Mutations in a minibinder against a DoxX family membrane protein

The target was a DoxX family membrane protein from Actinomycetes.

Target sequence: MIHPVKAAARLMLGSLFVMGGLNQLKDQTYTGGLLDEARQRYGLPEVAAPADLVRLNGAAMLTCGASLALGIAPRTSALALAALLQPTNVVGHAFWSMDDPRKAFVERNHFMSNVAISGGLLAVAAD

Starting binder sequence: SMAEFWKEVFKEFMEQIDEMIEKVKEFYENNPNASFLQLLLEIIKLGFPVIKTTLSKIILEQIGEAVFEEFEEFAEDVEEEEEEAEEEIEALN

Predicted complex (target, then binder):
């Protein structure tokens, strides 16, 4: 049986990742650049081209996001999305590495918003 | 070799992702009246086989047959849920 409030929550969470996944599959330049900057910042080896990693992440977010939205394996999908979101959050919203205080403030808010989204995903996974 | 295995898995996965992207794009262009739920269902139908095939190979070669069998059972459950969702979405039309 589908609980309407729970279904709405899954749709709201899932739709974010469907949009994010589609954007990453359409254009890897922006996110690939952020990934390469993070790789260099932490001194990590290049194990694959940044564009390929972005496409992999985009496909995973797209598919798991759609699955969560439709309630297909929702607990597993929510856990996968929460896991995928953590490196995305660190790569895309590294407020601790920004010199401009106004940029750091904005990105800290984005980072914390993703922490809250992770909380929603964990609540779905625990259900 | 192990390195050759991972190169082959990654190459096949990326080819399947490219095919999936094109098919999702074709579905969207050819079905302008499709509901949001129908689009989500098509995304899963095209994307899940790519994930299943890739993970099945990795699990079997890198972990073992027992975990592979558990994964295959999980994948069958997902496919059944996809069929149920398709029936429910079609009933809304």
């Amino acid at each position: 049986m589908i609980h309407p409030v729970k279904a709405a929550a899954r749709l709201m969470l899932g739709s974010l990742f469907v949009m994010g996944g589609l954007n990453q599959l359409k254009d890897q330049t922006y996110t690939g650049g952020l990934l390469d900057e993070a790789r260099q910042r932490y001194g990590l080896p290049e194990v694959a081209a940044p564009a390929d990693l972005v496409r992999l992440n985009g496909a995973a977010m797209l598919t798991c996001g759609a699955s969560l939205a439709l309630g297909i394996a929702p607990r597993t999908s929510a856990l996968a999305l929460a896991a995928l979101l953590q490196p995305t959050n660190v790569v895309g919203h590294a407020f601790w590495s920004m010199d401009d205080p106004r940029k750091a403030f904005v990105e800290r808010n984005h980072f914390m918003s993703n922490v809250a989204i992770s909380g929603g995903l964990l609540a779905v996974a625990a259900d | 070799s192990m390195a050759e295995f991972w190169k082959e898995v990654f190459k096949e996965f990326m080819e399947q992702i490219d095919e999936m992207i094109e098919k999702v794009k074709e579905f969207y262009e050819n079905n302008p009246n499709a509901s949001f739920l129908q689009l989500l269902l098509e995304i899963i139908k095209l994307g899940f086989p790519v994930i299943k095939t890739t993970l099945s190979k990795i699990i079997l070669e890198q972990i073992g047959e027992a975990v592979f069998e558990e994964f295959e059972e999980f994948a069958e459950d997902v496919e059944e849920e996809e069929e149920e969702a398709e029936e429910e979405i079609e009933a809304l039309n």

Every structure and effect described here came from a computer prediction, not a measurement.

Variant 1. With I43V in place, predicted binding was about the same as for the starting design. The mutation shortened a hydrophobic side chain in binder helix 2 by one carbon. Neither version could be placed reliably on the target, so there were no contacts to compare. The starting design remained the template, the best design so far and the basis for the next mutation.

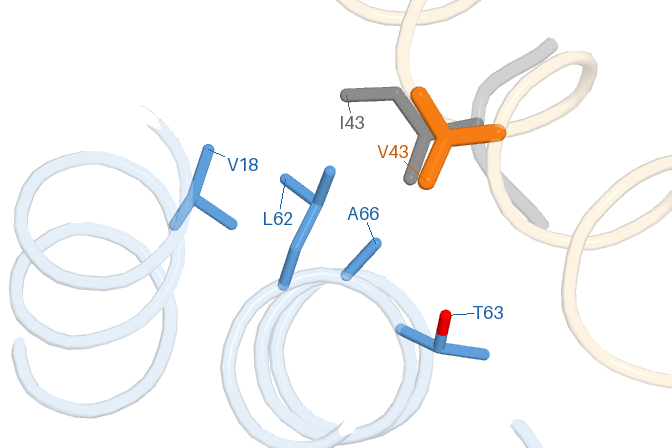
I43V with target Val18, Leu62, Thr63 and Ala66, showing the old side chain in gray, the new one in orange and target residues in blue. Each close-up shows one of several predicted models, with close polar atoms joined by dashes; only those that persist from model to model count as bonds in the text.

Variant 2. When Y28I was tried, modelled binding rose. Replacing a bulky tyrosine in binder helix 1 with a smaller aliphatic residue gave the binder a well-defined position on the target. Ile28 itself only grazed target Leu22, so removing the tyrosine may have mattered more than any contact the isoleucine added. This variant became the template.

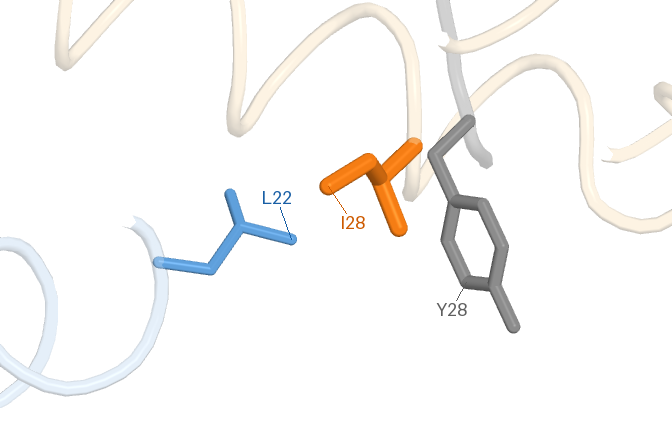
Y28I shown with target Leu22.

Variant 3. In the computational screen, L37H was predicted to weaken binding greatly. Leu37, in binder helix 2, had made only light contact with target Leu70, yet with the more polar histidine there, no dependable binding arrangement emerged. So slight a contact did not explain so large a loss, and the template kept its leucine.

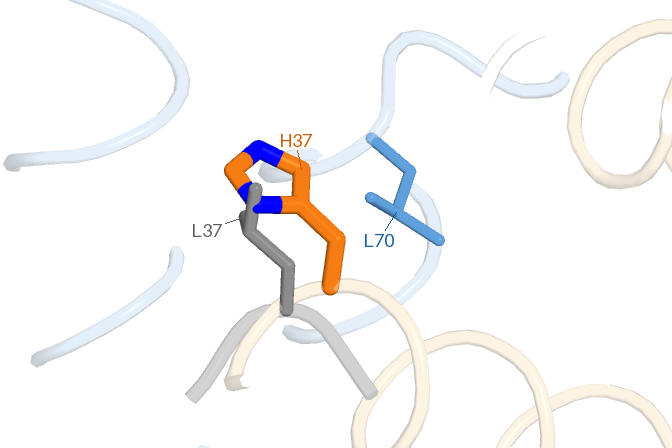
L37H beside target Leu70.

Variant 4. With I89F in place, predicted binding was far weaker than for the template. Ile89, near the end of binder helix 3, had rested against target Leu70. With phenylalanine, the binder's placement became uncertain, perhaps because a rigid ring could not fit where the smaller, branched side chain had. The mutation was dropped.

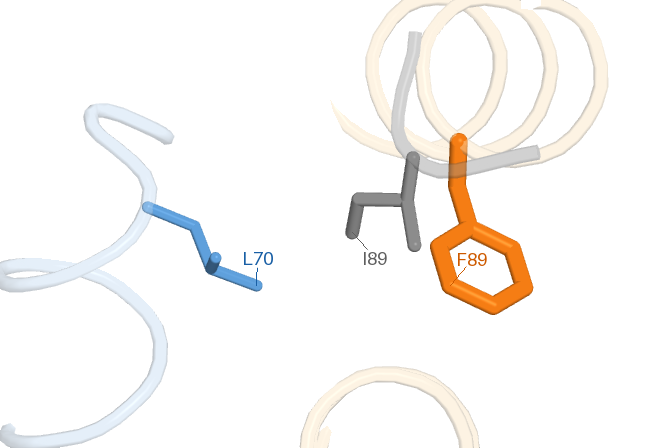
I89F shown with target Leu70.

Variant 5. E81Q was tried, and binding rose in the model. In binder helix 3, both Glu81 and Gln81 lay against target Ile72 and hydrogen-bonded to the backbone of target Ala73. The neutral amide plausibly kept that bond while avoiding the cost of holding a charge beside a nonpolar loop. Elsewhere, binder Phe10 lost its contact with target Ala48. E81Q joined Y28I in the template.

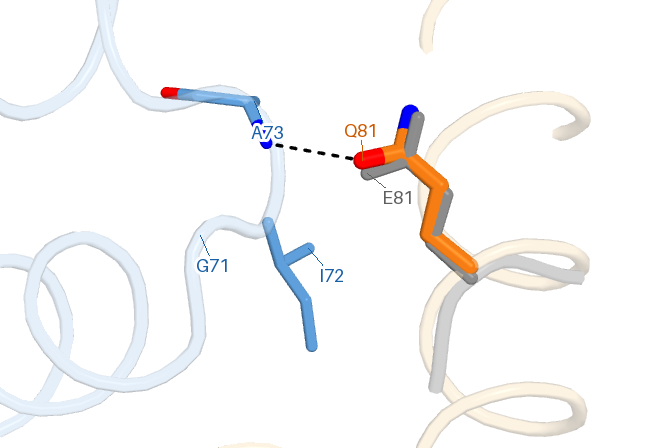
E81Q with target Gly71, Ile72 and Ala73.

Variant 6. The screen predicted that F48E would weaken binding sharply. Phe48, in binder helix 2, had only brushed target Thr63, but the glutamate variant had no reliable placement. That contact alone did not account for the loss, although bringing a charge near a largely hydrophobic surface may have contributed. The template kept Phe48.

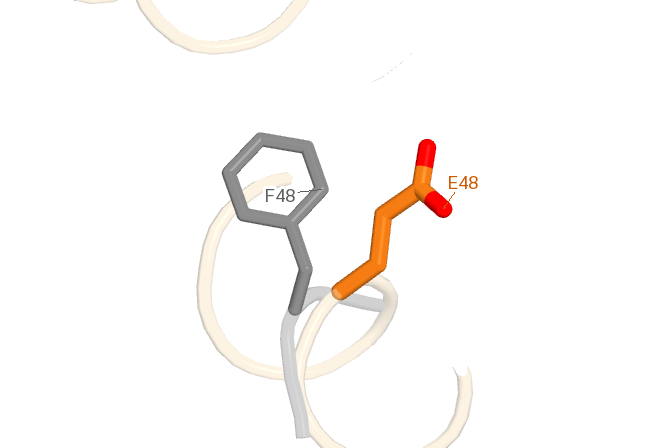
F48E, with no target residue close enough to be drawn.

Variant 7. With L40V in place, binding was computed to be far weaker than for the template. Leu40, in binder helix 2, had nestled among target Val18, Ala66 and Leu70, whereas valine left the complex poorly defined. Valine is shorter and less favorable in a helix, so it probably could not fill this hydrophobic patch as leucine had. Leu40 was retained.

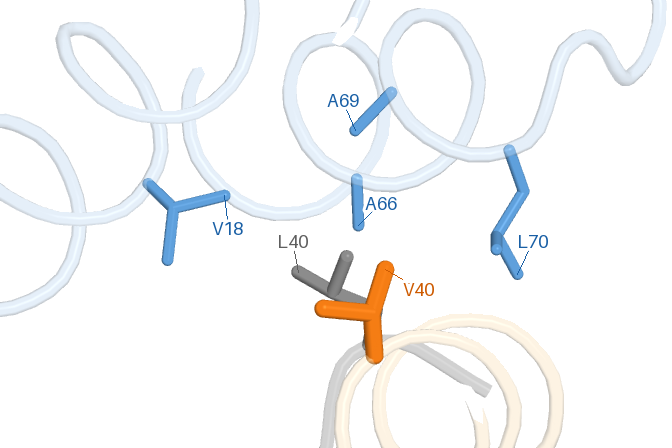
L40V with target Val18, Ala66, Ala69 and Leu70.

Variant 8. When I21L was tried, modelled binding dropped. Both side chains at this position in binder helix 1 packed against target Leu25, so the contacts offered no clear explanation. The two residues are equal in size but branch differently, and leucine's wider tip may have fitted less comfortably. The template was unchanged.

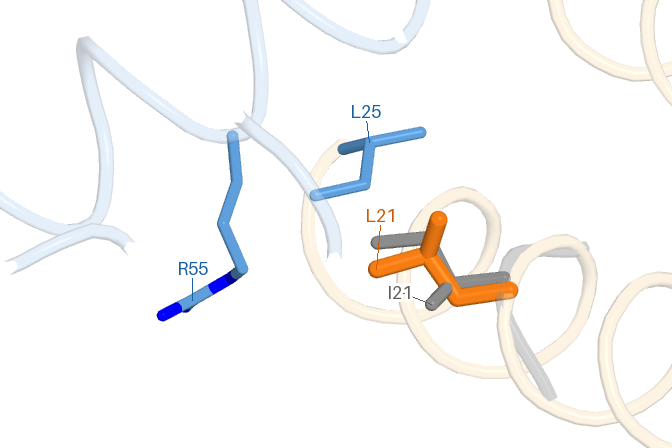
I21L with target Leu25 and Arg55.

Variant 9. In the screen, I28M was predicted to leave binding essentially unchanged. In the current template, Ile28 of binder helix 1 had no consistent contact with the target. Methionine just reached target Leu22, and binder Phe10 regained its contact with target Ala48, without evident benefit. This peripheral site seemed to accept either nonaromatic side chain, and Ile28 stayed.

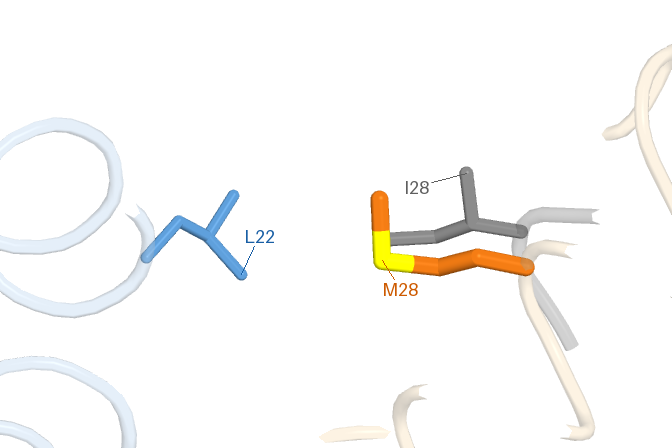
I28M shown with target Leu22.

Variant 10. With V78M in place, predicted binding was much weaker than for the template. Val78, in binder helix 3, had lightly touched Ile72 and Ala73 in a target loop. With methionine, the binder could no longer be positioned with confidence, suggesting that a longer side chain was hard to accommodate against that loop. The mutation was not kept.

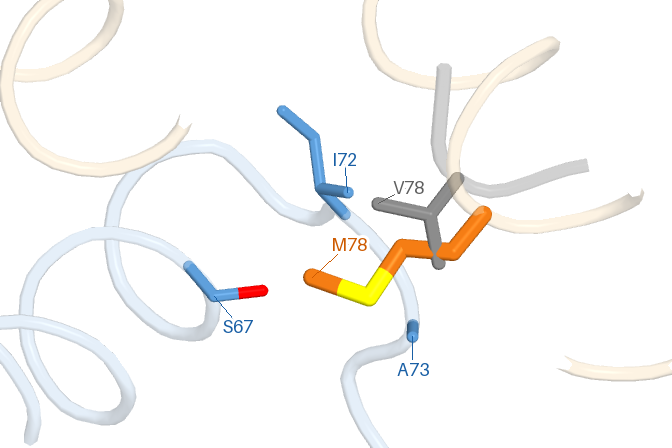
V78M with target Ser67, Ile72 and Ala73.

Variant 11. I44H was tried, and binding rose greatly in the model. Ile44, in binder helix 2, had packed against target Ala66, Ser67 and Leu70. Histidine instead lay against target Ser67 and Ile72 and formed a hydrogen bond with the serine. Its ring probably suited the site by offering both a packing surface and a partner for the hydroxyl. Binder Met14 also gained packing against target Leu56, as did binder Val78 against target Ile72. I44H was carried forward.

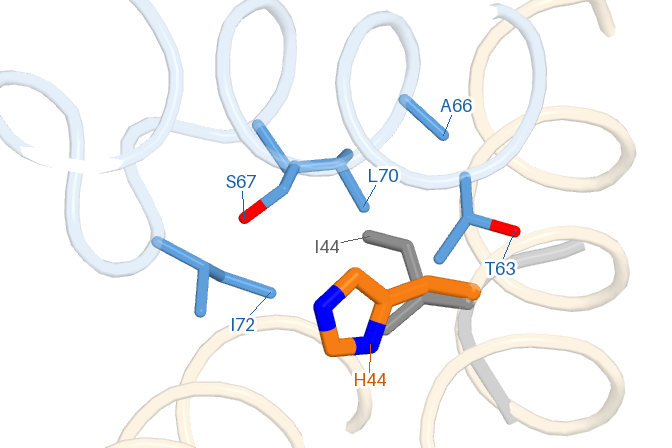
I44H with target Thr63, Ala66, Ser67, Leu70 and Ile72.

Variant 12. The screen predicted that I21A would strengthen binding. Ile21, in binder helix 1, had contacted target Leu25 and Arg55, while alanine kept only the contact with Leu25. Taken with the earlier loss for leucine, this suggested a tight spot where a small side chain let the helix settle more easily. I21A entered the template.

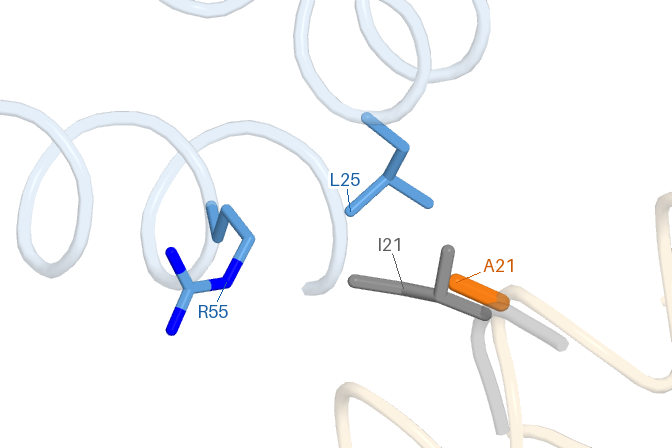
I21A with target Leu25 and Arg55.

Variant 13. With V78E in place, predicted binding was weaker than for the template. Val78, in binder helix 3, had packed against target Ile72. Glutamate instead met target Ala73, Pro74 and Arg75, forming a salt bridge with Arg75 and hydrogen bonds to Thr76 and to the backbone of both Arg75 and Thr76. However, the whole binder shifted. Its Trp6, Lys7 and Phe10 reached target Val47, while its Met20, Ala21 and Phe36 lost contact with target Leu62, Leu25 and Ser15, respectively. The new polar bonds apparently did not repay the lost packing, and Val78 stayed.

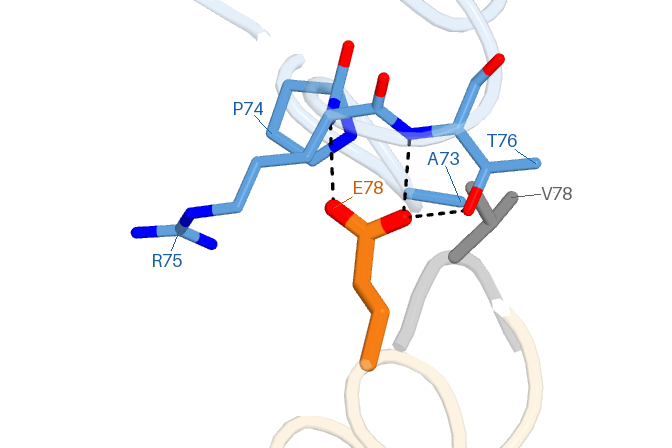
V78E with target Ala73, Pro74, Arg75 and Thr76, with the old binder laid onto the new pose.

Variant 14. When L37H was tried on the current template, modelled binding held steady. In binder helix 2, histidine kept leucine's glancing contact with target Leu70 and also skimmed target Leu11, while binder Phe10 picked up target Ala48. The same mutation had been very costly in variant 3, so the mutations adopted since then may have made the interface more tolerant. With no gain, it was not adopted.

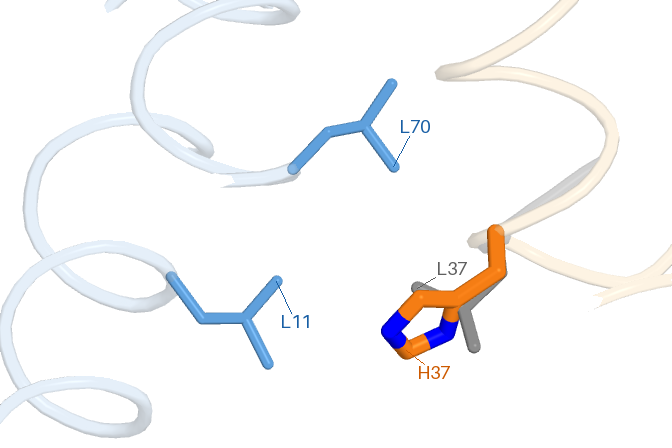
L37H with target Leu11 and Leu70.

Variant 15. In the screen, L37K was predicted to leave binding about the same. Like the leucine it replaced in binder helix 2, lysine only grazed target Leu70, and binder Phe10 again gained contact with target Ala48. The position probably lay near enough to the rim for the charge to point away from the interface. Leu37 remained in the template.

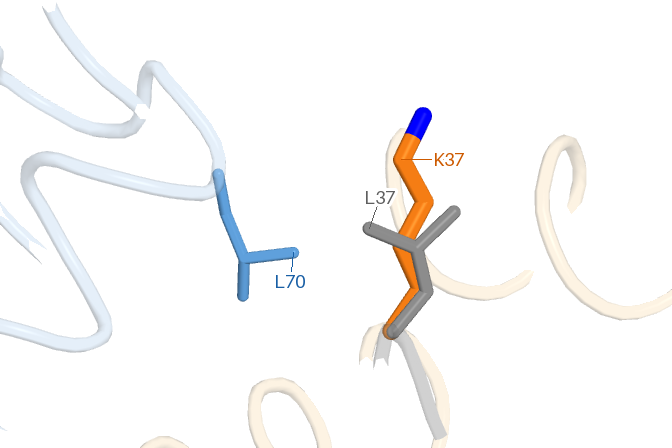
L37K shown with target Leu70.

Variant 16. With I51N in place, predicted binding was far weaker than for the template. Ile51, in binder helix 2, had sat against target Thr63, and the asparagine variant yielded no trustworthy arrangement. Threonine has a methyl group as well as a hydroxyl, and this contact probably depended on nonpolar packing that a small amide could not supply. The mutation was discarded.

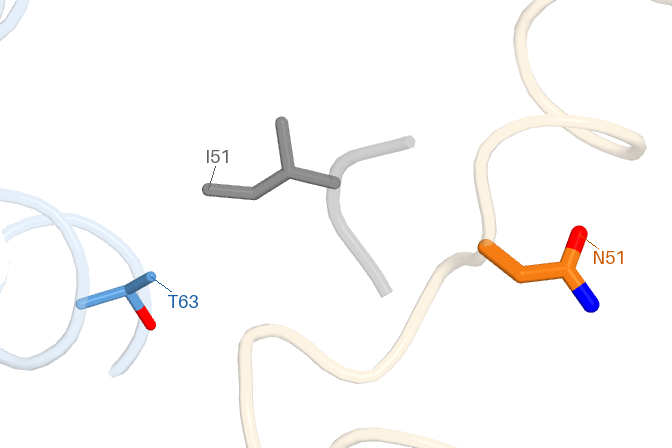
I51N with target Thr63, with the variant laid onto the earlier design's pose.

The best design overall was variant 12, which carried I21A/Y28I/I44H/E81Q. It was predicted to bind far more strongly than the starting design, and its interface was modelled with confidence.

Final binder sequence: SMAEFWKEVFKEFMEQIDEMAEKVKEFIENNPNASFLQLLLEIHKLGFPVIKTTLSKIILEQIGEAVFEEFEEFAEDVEEQEEEAEEEIEALN

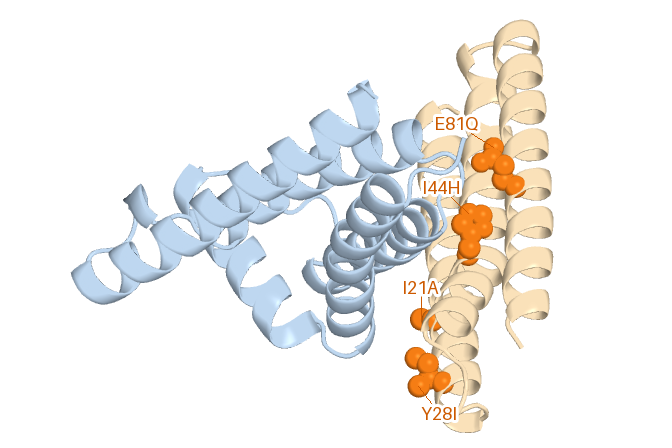
The whole final complex, with the target in pale blue, the binder in pale orange and the side chains of I21A/Y28I/I44H/E81Q as orange spheres.

The predictions favored a largely hydrophobic binding face with a few well-placed polar groups. In binder helix 1, Phe10, Phe13, Met14 and Ile17 together covered target Asp52, Arg55, Leu56 and Ala59. Binder Asp18 formed a salt bridge with target Arg55, and binder Met20 lay against target Leu62. None of these was mutated, so their roles rested on the modelled structure alone. Binder position 21, facing target Leu25, did best with a small alanine, and position 28 favored isoleucine or methionine over tyrosine.

In binder helix 2, the predictions favored the full reach of Leu40 into the patch formed by target Val18, Ala66, Ala69 and Leu70, along with nonpolar Phe48 and Ile51 near target Thr63. Binder Phe36 and Ile43 extended the packing. Histidine was strongly preferred to isoleucine at binder position 44, where it still lay against target Ser67 and Ile72 in the final complex, although its hydrogen bond was no longer evident. In helix 3, binder Phe74, a compact Val78 and a neutral Gln81 met the target's loop around Ile72 and Ala73, with the glutamine bonding to its backbone.

The predictions argued against shortening binder Leu40, placing a charge at position 48 or a polar group at 51, and enlarging the side chains at 78 or 89. Binder position 37 tolerated polar residues, but this was seen only after the rest of the interface had improved. Extra hydrogen bonds and a salt bridge brought no predicted advantage when they came with a shifted binder and the loss of established packing.